# Designing a minibinder against a bacterial DUF4406 domain-containing protein

The target is a DUF4406 domain-containing protein from bacteria.

Target sequence: MRLYLAGPMTGYPDYNYPAFFAAADALRHAGYTILNPADIGLHPTWTWADYMRVGLDTLTTHAEAVAVLPGWEASRGARLEVRLARRLGLRVHTVFTWHALTPLFIPRRFTWSASAASVARILDSQ

Starting minibinder: MSSEPKYTLVIRIKDDETGEREFTIKDARSKEEVAEILKEIVRPEDLEEVLRELNPDDPENDFVKEKREEDGRTVTVWILLQRR

Folding the sequences together gives this model.
């Protein structure tokens, strides 16, 4: 299952990258595939909107669910990602909850790129 | 301080045939400024509908519409308005 990480970056020490990498590592060891925005890295010429464009594109194209980090409720970017995920019908849980669900891991439902087509159809049918 | 943006406007335009997509993300200080931004993106006949349907205080509110462009391609427009 591909989990997109959502959480605060702006205003945190090191853009909160240590928390993102720690969450990704823990969830990968639990058997999830992690789409980690911190892997984008620093781009000196990018605006906040540029980072969000990449993140929202990754979320809408590849994510099957969302894992939220502490403090996401106050993050403008994370709130947008969660709101879009809810529109897509994706499950949203904390990193802690996803880790606790490991024995109940929902198998990836893969049929000829159905995940990408399903996401696009949800957005397009609205 | 009184000029601080109050809203984030997110627009996705997707070409329904190719699947190519583009996100536009803009800050706005008022709903009037949102309307000015949208005038450059939506047709005039859709603008009133979009402004009526967008609600930044409803987390499940958005606008989605399939449109045929003048060059014959079909696009899907998705619009979200979020209070900052």
């Amino acid at each position: 299952m591909r989990l997109y990480l959502a959480g605060p970056m702006t205003g945190y020490p090191d853009y909160n990258y240590p928390a993102f990498f720690a969450a990704a590592d823990a969830l990968r060891h639990a058997g999830y595939t992690i789409l980690n925005p911190a892997d984008i890295g620093l781009h000196p010429t990018w605006t906040w909107a540029d980072y969000m464009r990449v993140g929202l594109d990754t979320l809408t194209t590849h994510a099957e669910a969302v894992a939220v980090l502490p403090g996401w409720e106050a993050s403008r970017g994370a709130r947008l990602e969660v709101r879009l995920a809810r529109r897509l019908g994706l499950r949203v849980h904390t990193v802690f909850t996803w880790h606790a669900l490991t024995p109940l891991f929902i198998p990836r439902r893969f049929t000829w790129s159905a995940s990408a087509a399903s996401v696009a159809r949800i957005l397009d049918s609205q | 301080m009184s000029s601080e943006p109050k809203y984030t406007l997110v627009i996705r335009i997707k070409d329904d045939e190719t699947g190519e997509r583009e996100f536009t993300i803009k800050d706005a200080r008022s709903k009037e400024e949102v309307a000015e931004i949208l005038k450059e993106i939506v047709r005039p006949e859709d603008l009133e509908e979009v402004l009526r349907e967008l609600n930044p205080d409803d987390p499940e509110n958005d606008f989605v519409k399939e449109k045929r462009e003048e060059d014959g391609r079909t696009v899907t427009v998705w619009i979200l308005l979020q209070r900052r």

Every structure here is computed, and every verdict on binding comes from assessing those models rather than from measurement.

## The strands and the tail

Trial 1 swaps the binder's K to L at position 14 and F to L at position 23. Predicted binding is weaker. K14 had no steady contact, but F23 lay against the target's L56 and D57. The variant finds no reliable pose, so we can only suspect that the aromatic ring is missed.

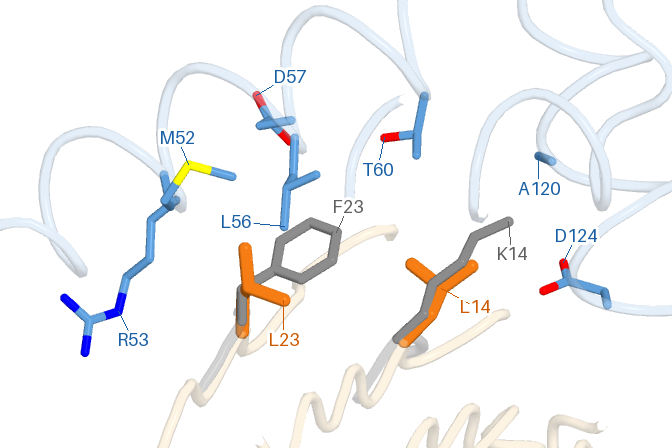
The swaps at binder positions 14 and 23 near the target's R53, L56 and D57, with old side chains gray, new ones orange and target residues blue. Only one of the repeated predictions is pictured each time, with dashes for its possible hydrogen bonds; the text follows the consensus of the predictions, so the two can differ.

Trial 2 changes L to S at position 80, and the design underperforms in silico. The binder's leucine rested against the target's R83; with serine, the model cannot place the binder confidently. Arginine has a greasy stem, which a small polar group probably covers poorly.

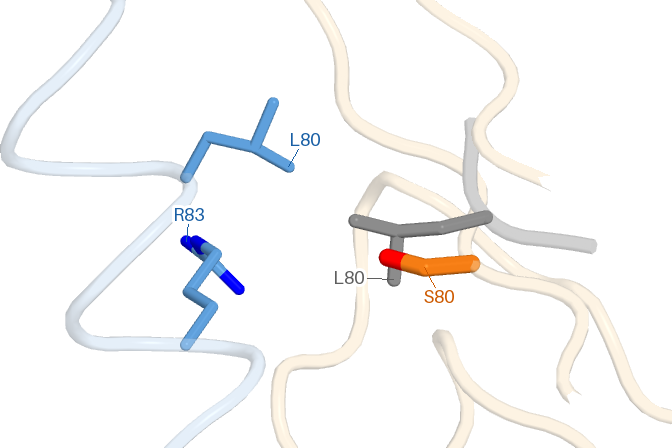
L to S at binder position 80, beside the target's L80 and R83.

Trial 3 pairs R to K at position 21 with R to N at position 84. This comes out ahead in the prediction and becomes the reference. R21 had a salt bridge to the target's D57, whereas K21 hydrogen-bonds to its T60 and T61. N84 still touches the target's R76, without setting one positive charge against another. That relief may help, though either swap could be responsible.

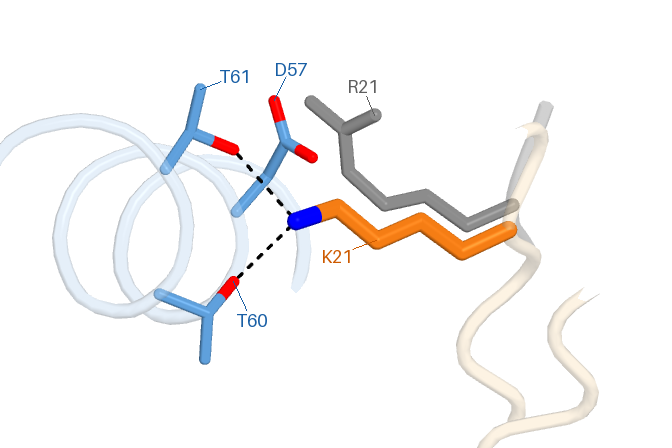
R to K at binder position 21, with the target's D57, T60 and T61.

In trial 4 we have K to E at position 21 and N to Q at position 61. Predicted affinity is about the same, so the reference stays. E21 keeps a hydrogen bond to the target's T60 but brings negative charge near its D57, and Q61 loses a backbone hydrogen bond to the target's R83. New packing of the binder's F23 on the target's T60 may compensate.

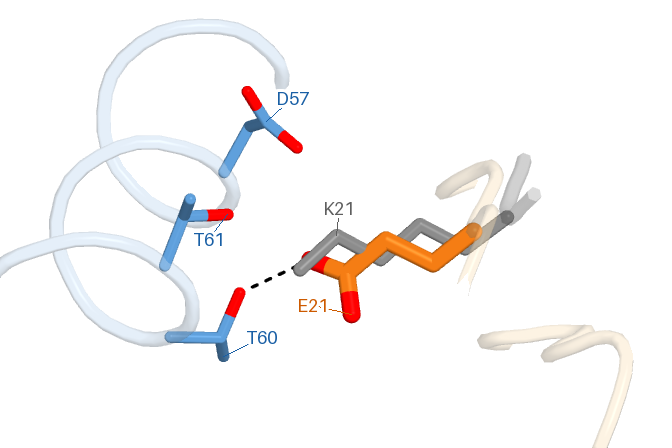
K to E at binder position 21, facing the target's D57, T60 and T61.

Trial 5 swaps T to M at position 8 and W to M at position 78, and falls far behind in the prediction. T8 touched the target's W48 and hydrogen-bonded to its R76, while W78 lay on its L84. No dependable pose remains. Methionine offers neither a hydroxyl nor a broad ring, and either loss could matter.

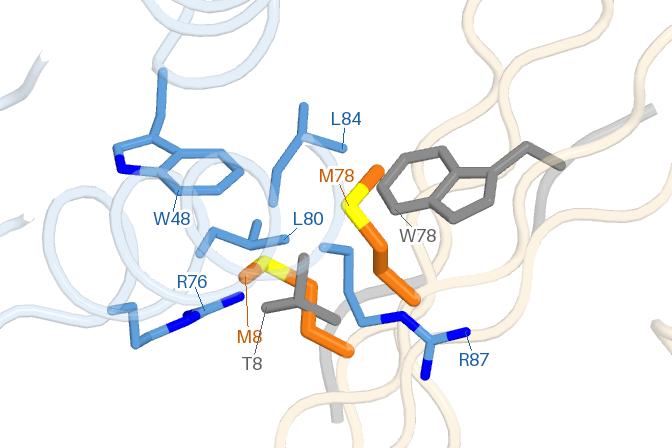
Methionines at binder positions 8 and 78, with the target's W48, R76 and L84.

## The binder's helices

Trial 6 brings V to I at position 34 and R to D at position 52. The pair outperforms the reference in silico and replaces it. Neither position touches the target steadily, before or after. Elsewhere, the binder's V10 and F23 gain packing on the target's L56 and T60, while some hydrogen bonds disappear. Any effect is presumably indirect.

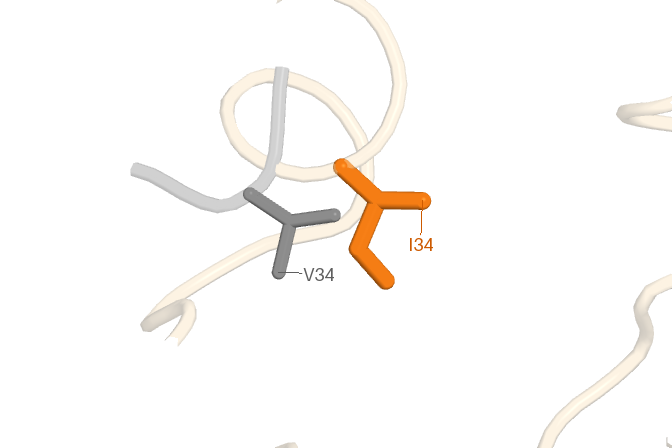
V to I at binder position 34, with no target residue close enough to draw.

## Around the target's arginines

Trial 7 is Q to Y at position 82. Predicted binding is essentially unchanged, and we keep the reference. Tyrosine gives up glutamine's hydrogen bonds for one to the target's R79, still packing on its L80 and R83. Those original bonds look replaceable.

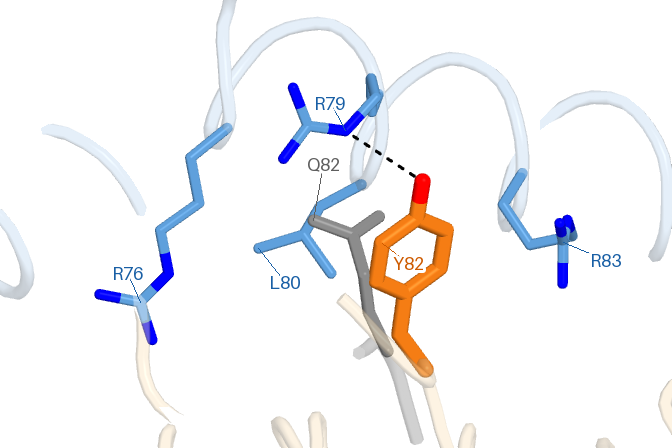
Q to Y at binder position 82, among the target's R76, R79, L80 and R83.

Trial 8 combines D to S at position 27 with L to I at position 80, and predicted affinity is much lower. D27 formed a salt bridge with the target's R76, which serine only grazes. Isoleucine keeps leucine's contact with the target's L84 but loses its R83. Both charge and shape may contribute.

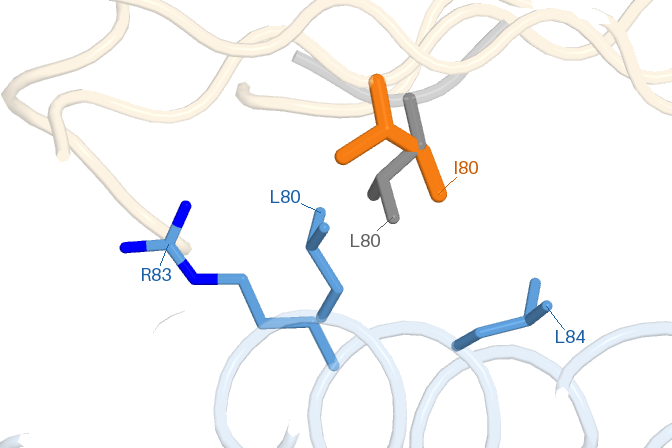
L to I at binder position 80, near the target's L80, R83 and L84.

With P to K at position 5 and N to R at position 84, trial 9 comes out behind in the prediction. Proline packed against the target's R76; lysine makes no lasting contact. Arginine at 84 restores the like-charge encounter with that same residue, a plausible cost.

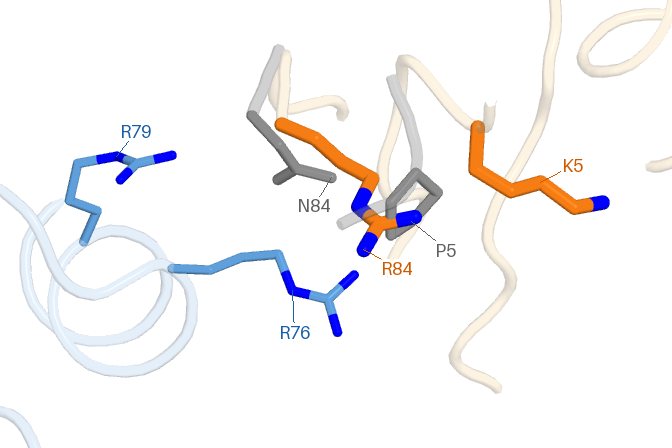
P to K at binder position 5 and N to R at 84, by the target's R76 and R79.

Trial 10 swaps K to L at position 21 and F to M at position 63. It underperforms badly in silico. In this reference K21 forms a salt bridge with the target's D57 and a hydrogen bond to its T61, and leucine can do neither. M63 touches the target's R87, as phenylalanine did. The lost polar contacts are suspects, but we cannot separate the swaps.

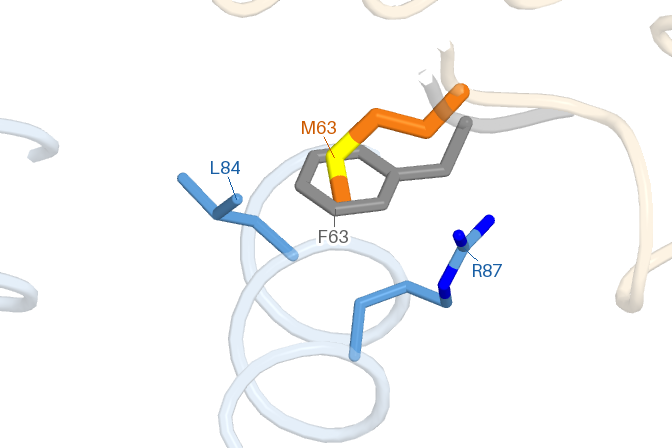
F to M at binder position 63, against the target's L84 and R87.

For trial 11, take E to Q at position 4 and L to Q at position 80. Predicted binding is far weaker. E4 packed on the target's R76, and the binder's L80 on the target's R83 and L84; both glutamines merely brush these partners. This fits a preference for leucine at 80, though only the serine swap tests that alone.

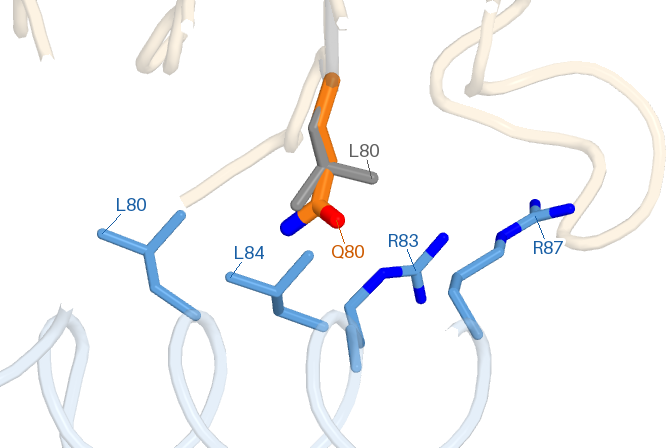
L to Q at binder position 80, with the target's L80, R83, L84 and R87.

Trial 12 changes N to Q at position 84, and predicted affinity is lower. Both amides touch the target's R76, but with the longer one the binder's E4 and P5 lose their contacts there. Length seems to matter even without a charge.

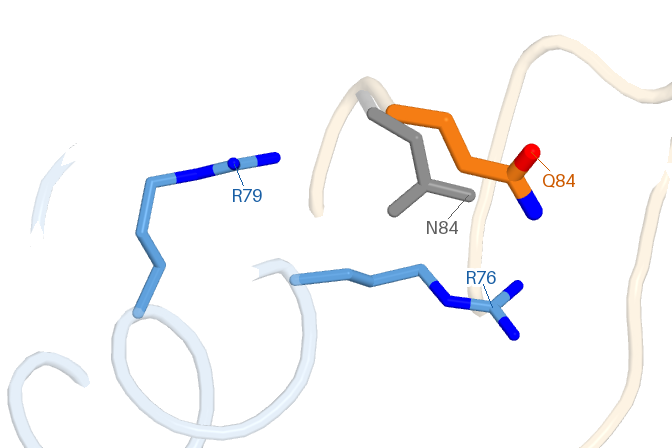
N to Q at binder position 84, next to the target's R76 and R79.

## The second strand and its surroundings

Trial 13 makes two swaps, I to H at position 25 and N to Q at position 61, and lands far behind in the prediction. I25 nestled against the target's A49, M52 and R53, while N61 hardly reached its R87. The variant has no convincing pose. Since Q61 was tolerated in trial 4, the likelier cause is a polar ring on a largely greasy patch.

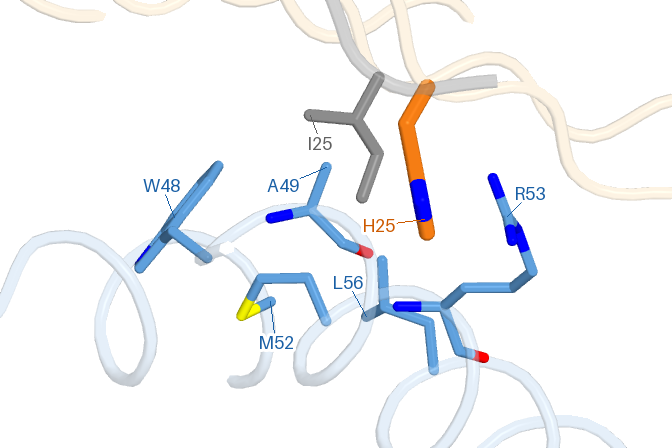
I to H at binder position 25, near the target's A49, M52 and R53.

Trial 14 joins K to E at position 21 with F to L at position 63. Here the design underperforms in silico. Glutamate trades the salt bridge with the target's D57 for like-charge proximity, and L63 loses contact with the target's R87. E21 was tolerated earlier, on another reference, so the missing ring may matter.

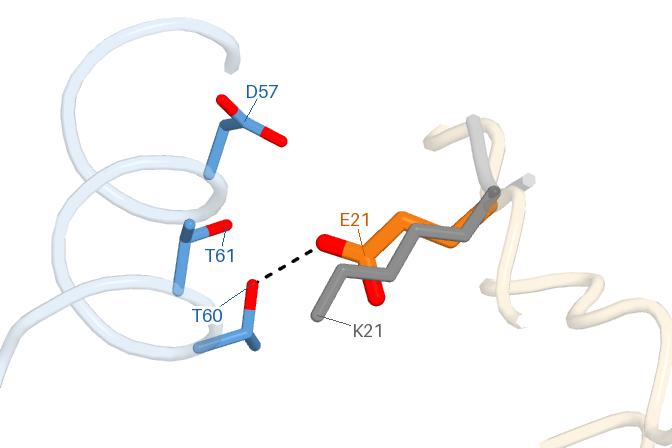
K to E at binder position 21, beside the target's D57, T60 and T61.

Trial 15 is F to R at position 23, and predicted affinity drops sharply. Arginine keeps packing on the target's R53 and L56, and adds a salt bridge to its D57 and a hydrogen bond to its T60. Those additions apparently cannot replace a broad aromatic face.

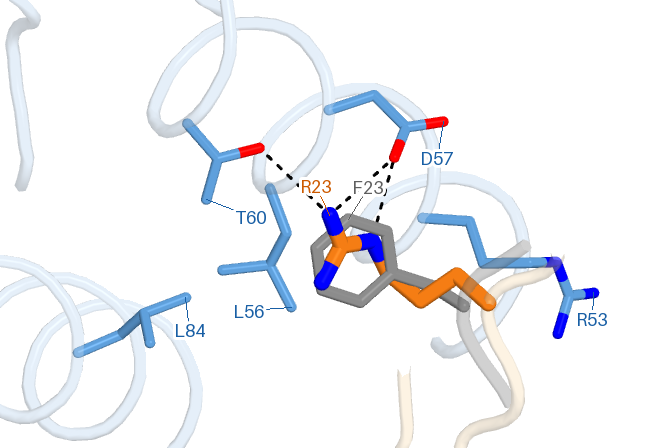
F to R at binder position 23, with the target's R53, L56, D57 and T60.

In trial 16 the swaps are E to S at position 4 and T to Y at position 8. Predicted binding is much weaker. E4 touched the target's R76, T8 sat against its W48 and L80, and the variant's placement is uncertain. Like methionine before it, tyrosine may be too large at 8, though neither was tried alone.

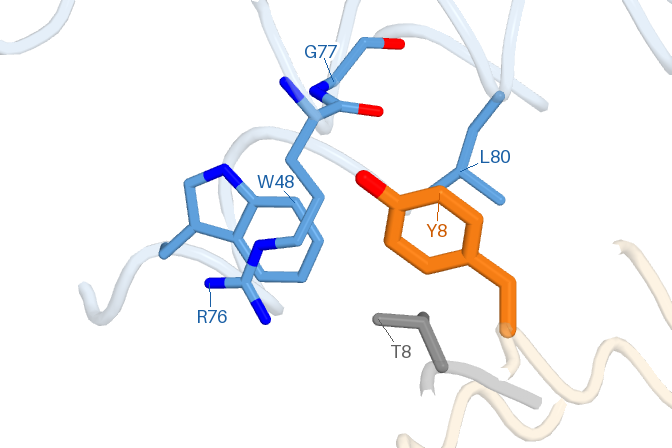
T to Y at binder position 8, near the target's W48, R76 and L80.

Trial 17 changes F to W at position 23. It comes out ahead in the prediction and is the new reference. Tryptophan keeps packing on the target's R53, L56 and D57, reaches its L84, and hydrogen-bonds to D57. A larger ring with a hydrogen-bond donor seems to suit this partly greasy, partly polar spot.

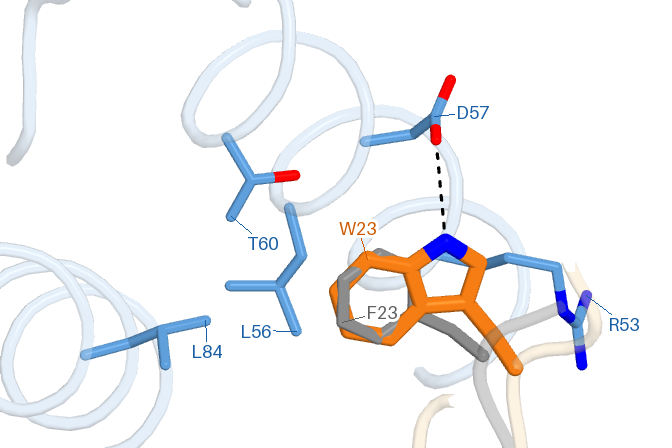
F to W at binder position 23, among the target's R53, L56, D57 and L84.

## The fourth strand

Trial 18 swaps Q to G at position 82 and R to Q at position 83. Predicted affinity is higher, and both are kept. Glycine gives up glutamine's hydrogen bonds to the target's R76 and L80 backbone. Q83 makes a backbone hydrogen bond to the target's R79, which the binder's arginine only skimmed. Less bulk or less positive charge may let the strand settle.

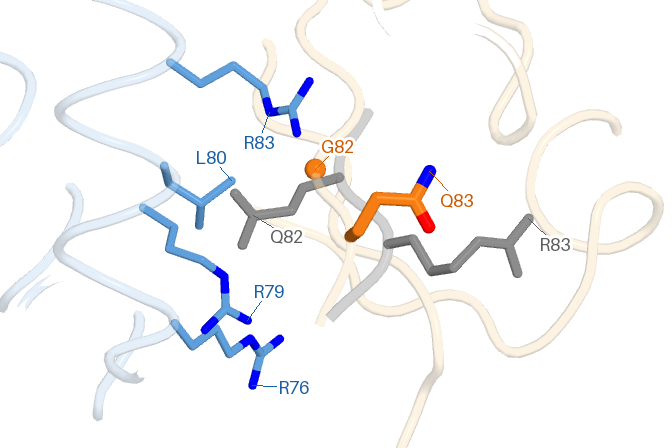
Q to G at binder position 82 and R to Q at 83, with the target's R76, R79, L80 and R83.

## What the target wants

That design is the best overall, far ahead of the start in the prediction, with a confidently modelled interface. It carries the new residues K21, W23, I34, D52, G82, Q83 and N84.

Final sequence: MSSEPKYTLVIRIKDDETGEKEWTIKDARSKEEIAEILKEIVRPEDLEEVLDELNPDDPENDFVKEKREEDGRTVTVWILLGQN

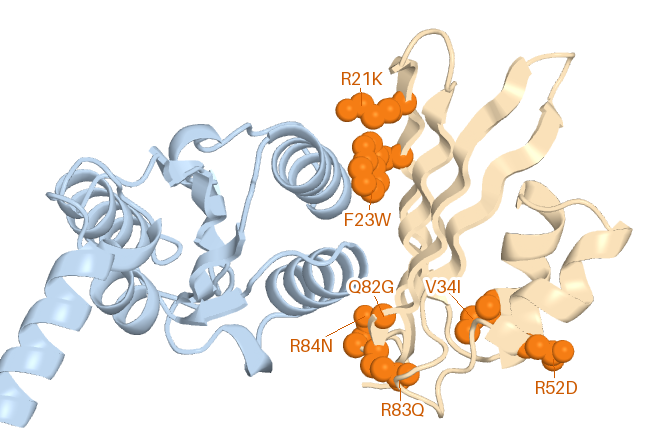
The final complex, target pale blue and binder pale orange, with side chains that differ from the start as orange spheres.

The predictions favor a hydrophobic centre on the binder: tryptophan at 23 over the target's L56 and L84, and leucine at 80 against its R83 and L84. They also favor asparagine at 84, beside the target's R76. Single swaps support all three choices.

Paired swaps suggest, less firmly, keeping the binder's small T8, greasy I25, and aromatic F63 and W78. Around the rim, the models pair the binder's K21 with the target's D57, its D27 with the target's R76, and its E60 and D62 with the target's R87. Binder position 82 looks permissive.

The predictions argue against arginine at binder position 23, small or polar residues at 80, and longer side chains at 84. More tentatively, they discourage bulk at 8 and positive charge near the target's R76 and R79.